The target is methylglyoxal synthase from Cellvibrio japonicus, with the sequence: MEYKQSPLPANKAIALVAHDNKKQDLLAWCRKHLDALRHHQLMATGTTGALIERETGLAIHKLISGPLGGDQQVGALITEGKVDMLVFFWDPFEPMPHDPDVKALLRIAAVWNIPVACNQVSADFMVASPCFSTPVERLIPDYAAYMARRAQGN

The starting design is a 69-residue minibinder, with the sequence: GFSPAQLEEIDDLHGFFEKMVAVLRQTKSGEELELIQGIAKEMVVDLAEASAGPDAAAELRRRAERVLQ

Predicted starting complex, target first:
Amino acid sequence: MEYKQSPLPANKAIALVAHDNKKQDLLAWCRKHLDALRHHQLMATGTTGALIERETGLAIHKLISGPLGGDQQVGALITEGKVDMLVFFWDPFEPMPHDPDVKALLRIAAVWNIPVACNQVSADFMVASPCFSTPVERLIPDYAAYMARRAQGN
Amino acid sequence: GFSPAQLEEIDDLHGFFEKMVAVLRQTKSGEELELIQGIAKEMVVDLAEASAGPDAAAELRRRAERVLQ
């Protein structure tokens, strides 16, 4: 697989996703970093987005709710280059019904090479980084070359 | 080839991608959708190769091309 440059912008598109038991933790993180987050384009699954917008006043682009396909929307946006950073507070103690969605979304984020934080400390490190508000060099697979090879029967 | 647990993981990933592609089809078509579908296929195939080796991955690649086209 060949790679190409696809830098992340200084003003990042940030996806905010949380399982039910983690929504208050995500909200607390948003409150802690309110001033830093205002400079970015925020999106969230529906009920999480509504909670954060109501409690913080941050402008949130609301996706559909997780049970209705919100995680698939986030995945789709990552593949389109429309998500630069994923803050995904999934619940490791919640049994079963979300495990496949967690694994798939994390795989997509890894392939498109975006930063991911799955807990408050990791998300704090993201905000503390100079990279949070500057352009970031990023290598991704050259998918145009992949599609050209597929059209030729590779 | 695959154990029951490996098949479940592969099916779960494939199912997630089918739903994701359905979301994309509401607003996208043509080359961009085909590119994203191709990438989804490669993720499923890479999981199969890691789980059960290249022969199983080659078979799954043929299946994924049929489903994701």
């Amino acid at each position: 697989m060949e790679y190409k440059q696809s830098p992340l912008p200084a003003n990042k598109a940030i996806a905010l996703v949380a399982h039910d038991n983690k929504k208050q933790d995500l909200l607390a993180w948003c409150r802690k970093h309110l001033d830093a987050l205002r400079h970015h384009q925020l999106m969230a699954t529906g009920t999480t987005g509504a909670l954060i917008e109501r409690e913080t006043g941050l402008a949130i682009h609301k996706l559909i709710s997780g049970p209705l396909g919100g995680d698939q929307q986030v995945g789709a946006l990552i593949t389109e280059g429309k998500v630069d950073m994923l803050v995904f507070f999934w619940d490791p103690f919640e049994p079963m019904p979300h495990d496949p969605d967690v694994k798939a979304l994390l795989r997509i984020a890894a392939v498109w090479n975006i930063p991911v934080a799955c807990n408050q400390v990791s998300a704090d490190f993201m905000v503390a980084s100079p990279c949070f508000s500057t352009p970031v060099e990023r290598l991704i697979p050259d998918y145009a070359a992949y599609m050209a090879r597929r059209a030729q029967g590779n | 080839g695959f154990s029951p647990a490996q098949l479940e993981e592969i099916d779960d990933l494939h199912g997630f991608f089918e739903k994701m592609v359905a979301v994309l089809r509401q607003t996208k078509s043509g080359e961009e959708l085909e590119l994203i579908q191709g990438i989804a296929k490669e993720m499923v195939v890479d999981l199969a190769e890691a789980s059960a080796g290249p022969d199983a991955a080659a078979e799954l690649r043929r299946r994924a091309e049929r489903v994701l086209q």

The site is largely helical and draws on three stretches of the target: D71 to E80, P100 to W112, and Y143 to R150. At the start, the binder's first helix lays F16, M20 and L24 along this surface, while its second contributes I39, E42 and M43. Every gain, loss or lack of effect described here is estimated by computation rather than measured, as is every structure. Each variant is compared with its parent, the best design so far.

The first variant combines E9Y and F16R and is predicted to bind more weakly. In the parent, binder E9 forms a salt bridge with target R107, and binder F16 lies among target D71, Q72, D101, A104 and I108. The variant cannot be placed reliably, so the loss of either the acid or the ring is only a plausible cause.

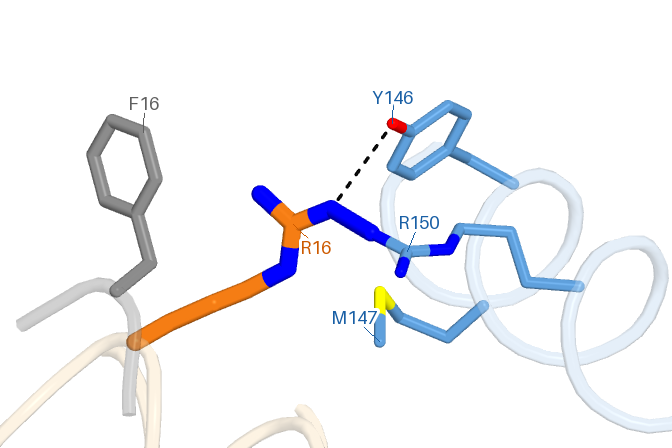
F16R is shown near target Y146, M147 and R150, with the parent laid onto the new pose, the old side chain gray, the new one orange and target residues blue. The close-ups each come from a single predicted structure, whose polar contacts are dashed; some don't hold up in repeat predictions, and the text doesn't count them.

With V23I, G38A and L47M, predicted binding is essentially unchanged. Binder I23 trades target Q73 for Q72 and A76, and binder M47 reaches target K103 and R107. The pose shifts, however, and binder F16 leaves target I108, so gains and losses may cancel. The changes are dropped.

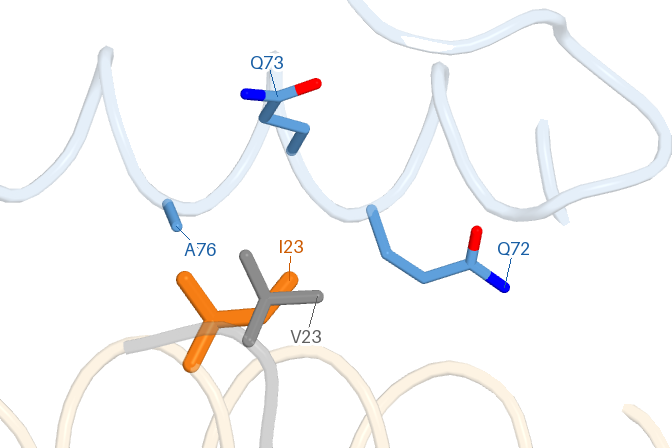
V23I is shown beside target Q72, Q73 and A76.

F16Y, M43Y and L47D together also leave predicted binding about level. Tyrosine preserves the ring at binder position 16 but adds bulk at 43, where methionine rests against target I108, V111 and W112. The modelled pose is too uncertain to show how these are accommodated, and the starting design remains the parent.

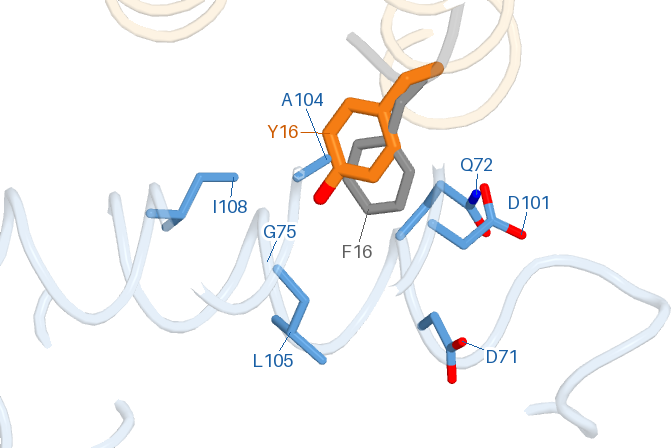
F16Y is shown among target D71, Q72, D101, A104 and I108.

The variant carrying L24K alone is predicted to bind far more tightly and becomes the parent. Like the leucine, the lysine lies against target A76 and E80. It probably suits this spot because its hydrocarbon stem preserves the packing while its tip brings positive charge near the acid. Elsewhere, binder M20 gains target I108, although binder K28 loses its salt bridge to target E80.

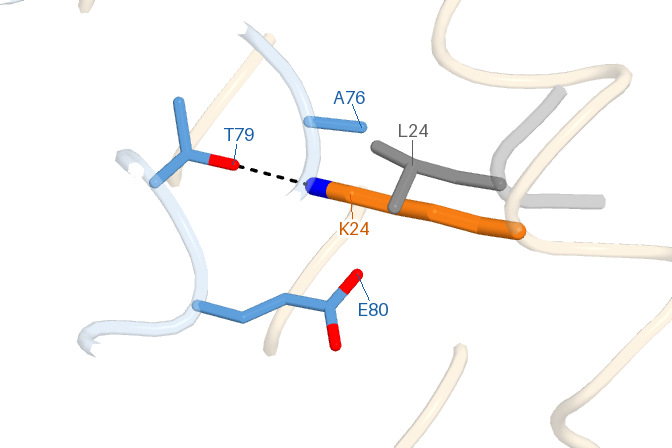
L24K is shown with target A76, T79 and E80.

Adding V23I and S29E tightens predicted binding, and both are kept. Binder I23 touches target Q72 as well as Q73, whereas binder E29 makes no lasting contact. Binder K24 now donates a hydrogen bond to the backbone of target A76, and binder K28 recovers its salt bridge. Since V23I also belongs to an earlier neutral combination, the credit cannot go to its extra packing alone.

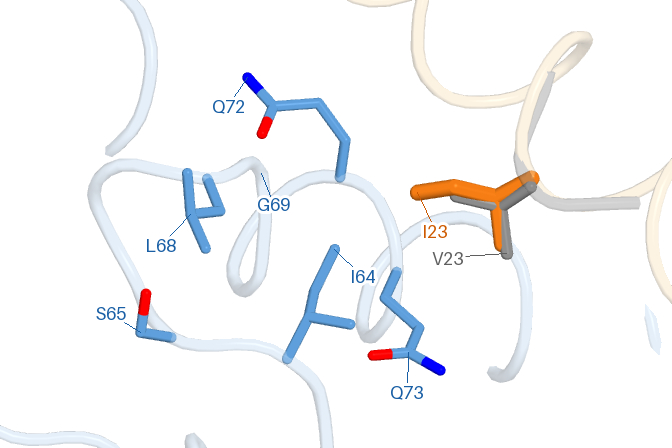
V23I is shown near target L68, G69, Q72 and Q73.

K28L, I36Q and Q37E give a variant that is expected to bind more tightly, and it replaces the parent. Binder K28 pairs with target E80 but also sits close to the positive target K82. Leucine rests on that glutamate without the repulsion, which may outweigh the lost salt bridge. Binder Q36 keeps the contact with target E80 and binder E37 has no steady partner, though either could contribute.

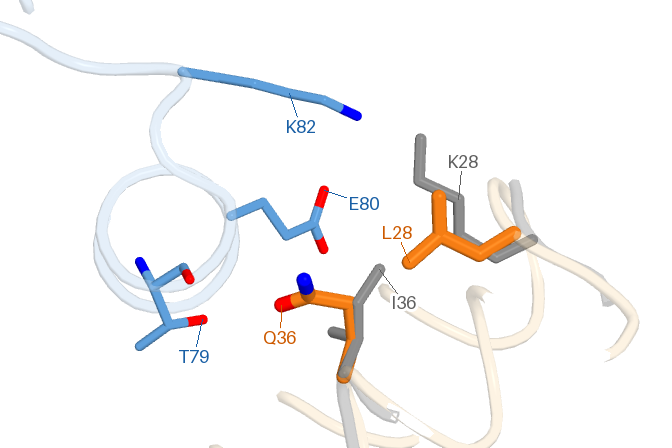
K28L and I36Q are shown with target T79, E80 and K82.

The combination of K19R, G38A and S51D makes little difference to predicted binding and is set aside. Binder R19 stays on target Q72, binder A38 meets target M147, and binder D51 forms salt bridges with target K103 and R107. Surface ion pairs often yield little because water competes for them, and lost packing on target A144 and Y146 may offset any benefit.

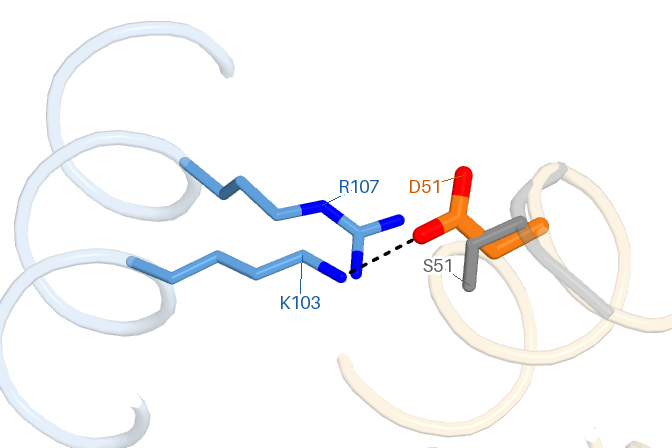
S51D is shown with target K103 and R107.

A variant with M20I, I23Q and Q36N is predicted to bind far more weakly. Binder M20 spans target Q72, G75, A76 and I108, but the shorter, branched isoleucine reaches only G75 and A76. Binder Q23 moves from target Q72 toward A76, and binder N36 merely grazes target T79 and E80. Binder F16 also loses target D71 and Q72, suggesting that the changes jointly loosen the first helix's fit.

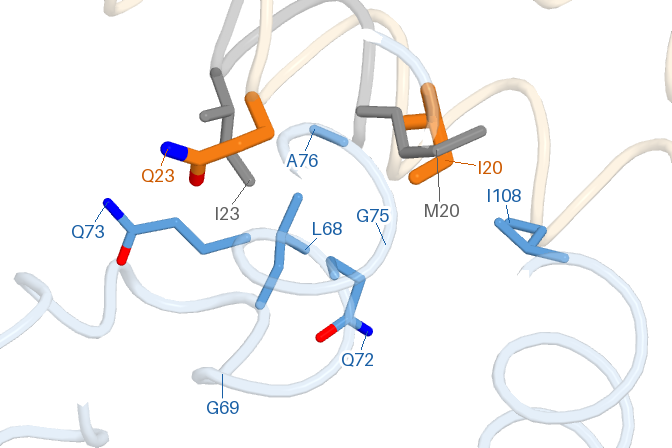
M20I and I23Q are shown with target Q72, Q73, G75, A76 and I108.

Introducing D12S, A22E and K24R weakens predicted binding. Binder R24 reproduces what the lysine does in this parent, with hydrogen bonds to target T79 and the A76 backbone and a salt bridge to target E80. Binder S12 largely gives up target P100, and binder E22 finds no stable partner. Thinner packing, also seen at target D71 and A144, may explain the decline.

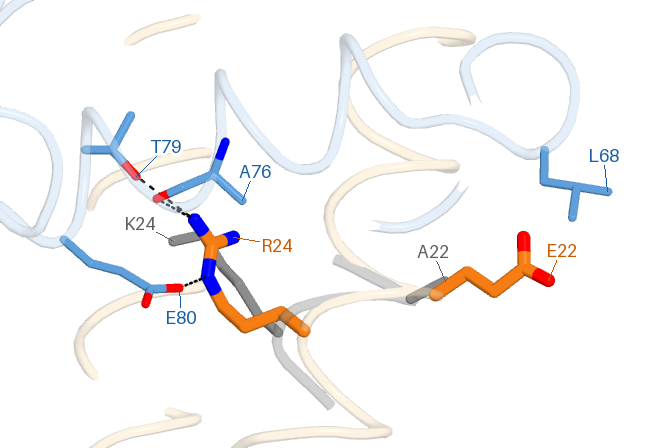
K24R and A22E are shown with target L68, A76, T79 and E80.

Predicted binding holds steady with K19M, E42M and R61Q, so the parent stays. Both methionines keep the packing of the residues they replace, at target Q72 and at target Y143, Y146 and M147 respectively. Target R150 loses a salt bridge with binder E42 but is also relieved of the like charge of binder R61, and these effects may balance.

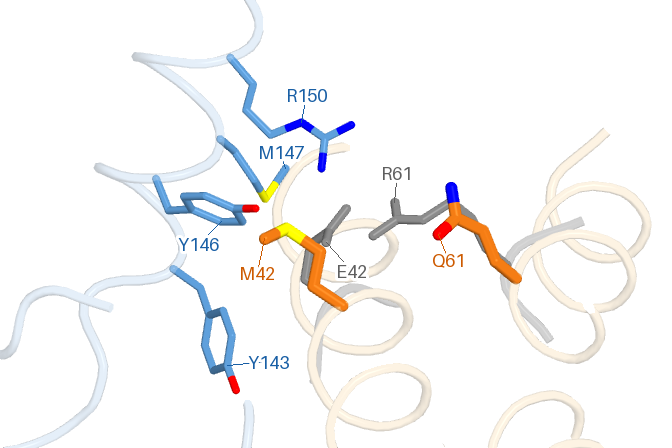
E42M and R61Q are shown with target Y143, Y146, M147 and R150.

When K19M is paired with I39F, the design is predicted to bind much more weakly. Binder I39 sits against target W112 and Y143, whereas phenylalanine loses W112 and lies on target Y143, A144 and M147. Because K19M is tolerated in the preceding variant, the likelier cause is a ring too bulky for the space beside the tryptophan.

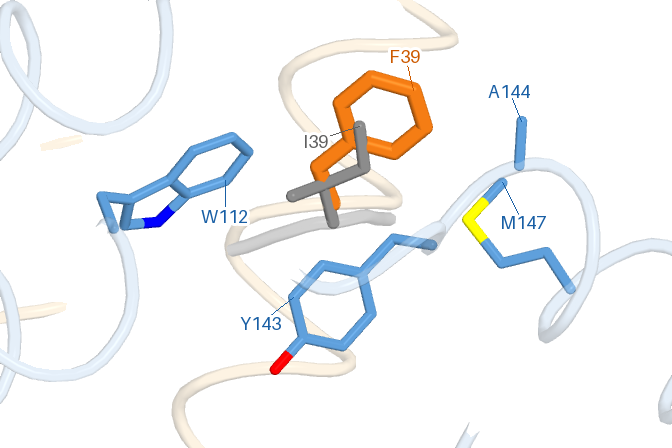
I39F is shown with target W112, Y143, A144 and M147.

F16E, L35R and Q36L bring a large fall in predicted binding. Charged side chains replace both the ring at binder position 16 and the leucine that covers target A144. No dependable pose emerges, but in the parent's arrangement the glutamate would face target D71 and D101, probably an unfavorable meeting of acids.

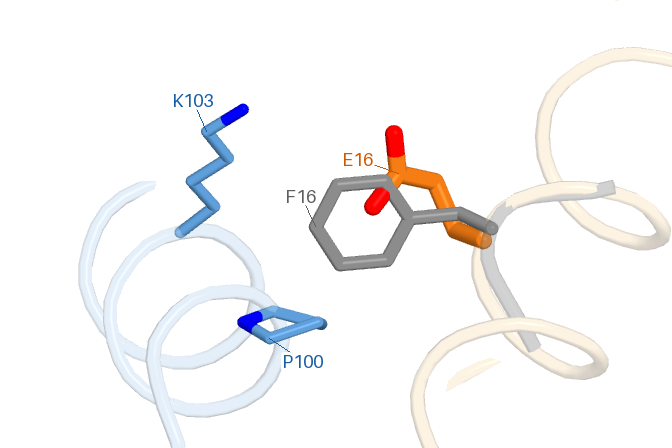
F16E is shown near target P100 and K103, with the parent laid onto the new pose.

The variant bearing F16N, K24R and L47I is expected to bind more weakly. Of the ring's neighbors, binder N16 retains only target A104. Binder R24 lacks the hydrogen bond to target A76, and binder I47 loses the backbone hydrogen bond to target R107. Asparagine plausibly leaves its site underfilled, although all three changes remove contacts.

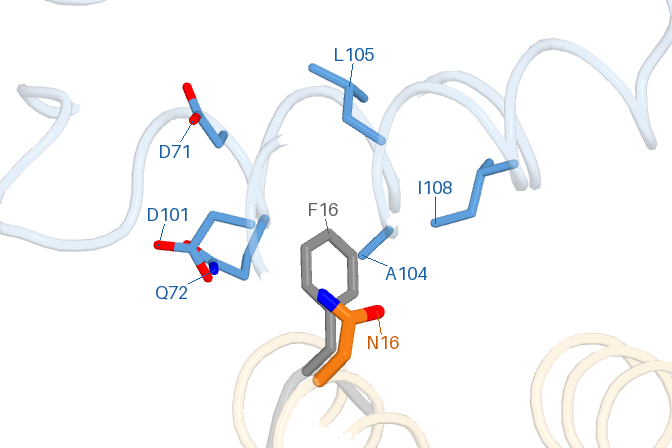
F16N is shown among target D71, Q72, D101, A104 and I108.

With E34R, V44F and A48S, the design is predicted to bind slightly more tightly, and all three are carried forward. Binder F44 reaches target I108, which valine does not, while binder R34 and S48 make no persistent contact. The gain may be small because binder M20 withdraws from target Q72 and I108, and binder E42 loses its salt bridge to target R150.

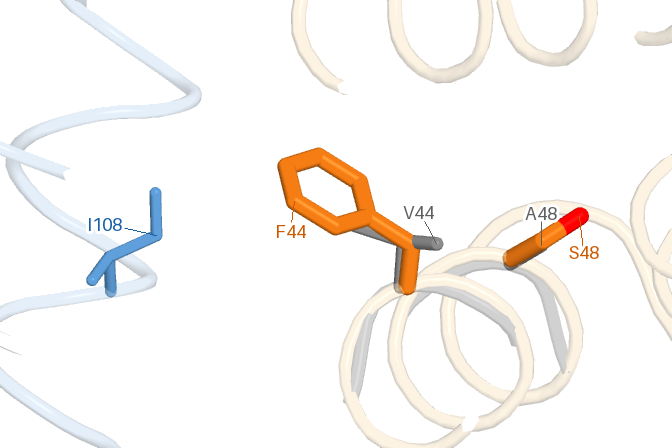
V44F and A48S are shown with target I108.

Combining F16H, K24R and L47I has no appreciable effect on predicted binding, and the parent is retained. Binder H16 packs against target Q72, D101 and A104 and adds a hydrogen bond to that glutamine. Binder R24 keeps the lysine's polar contacts, and binder I47 lies on target R107 and V111. The contrast with the asparagine variant suggests that a ring matters at position 16, although the two have different parents.

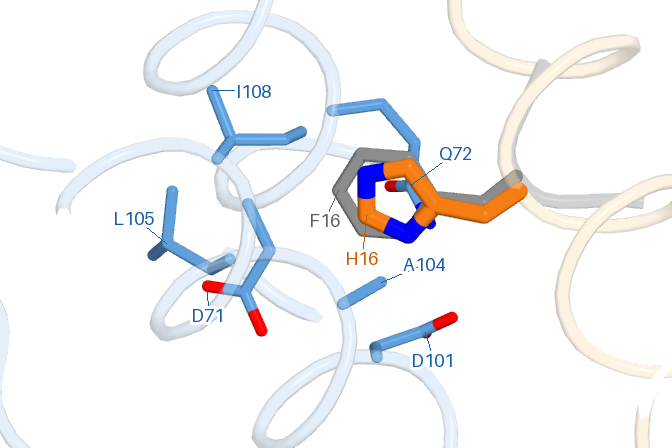
F16H is shown among target D71, Q72, D101, A104 and I108.

The best design overall carries V23I, L24K, K28L, S29E, E34R, I36Q, Q37E, V44F and A48S. Its interface is modelled with confidence, and it is predicted to bind far more tightly than the starting design.

Its sequence is: GFSPAQLEEIDDLHGFFEKMVAIKRQTLEGEELRLQEGIAKEMFVDLSEASAGPDAAAELRRRAERVLQ

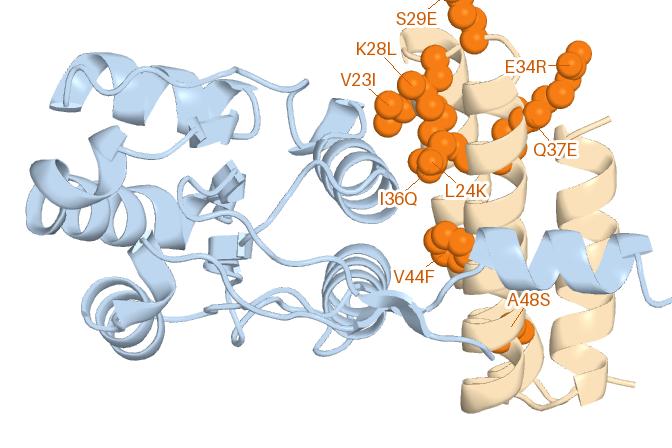
The final complex is shown with the target pale blue, the binder pale orange and the side chains that differ from the start as orange spheres.

Against this target, the predictions favor a nonpolar binder face with a well-placed positive charge. The clearest preference is for lysine at binder position 24, beside target A76, T79 and E80. Arginine can make the same contacts but shows no advantage in the combinations tried. The first helix also appears to need an aromatic ring at 16, between target Q72 and A104, and flexible methionine at 20 with isoleucine at 23 along target Q72 to A76. Beyond it, the models favor leucine at binder position 28, near target E80 and K82, compact isoleucine at 39 against target W112, and, more tentatively, phenylalanine at 44 against target I108.

On the evidence of grouped changes, the predictions argue against charged or small polar side chains at binder position 16, a bulky ring at 39, and shortening 20 and 36 while making 23 polar. They give little reason to add peripheral salt bridges at the expense of existing packing.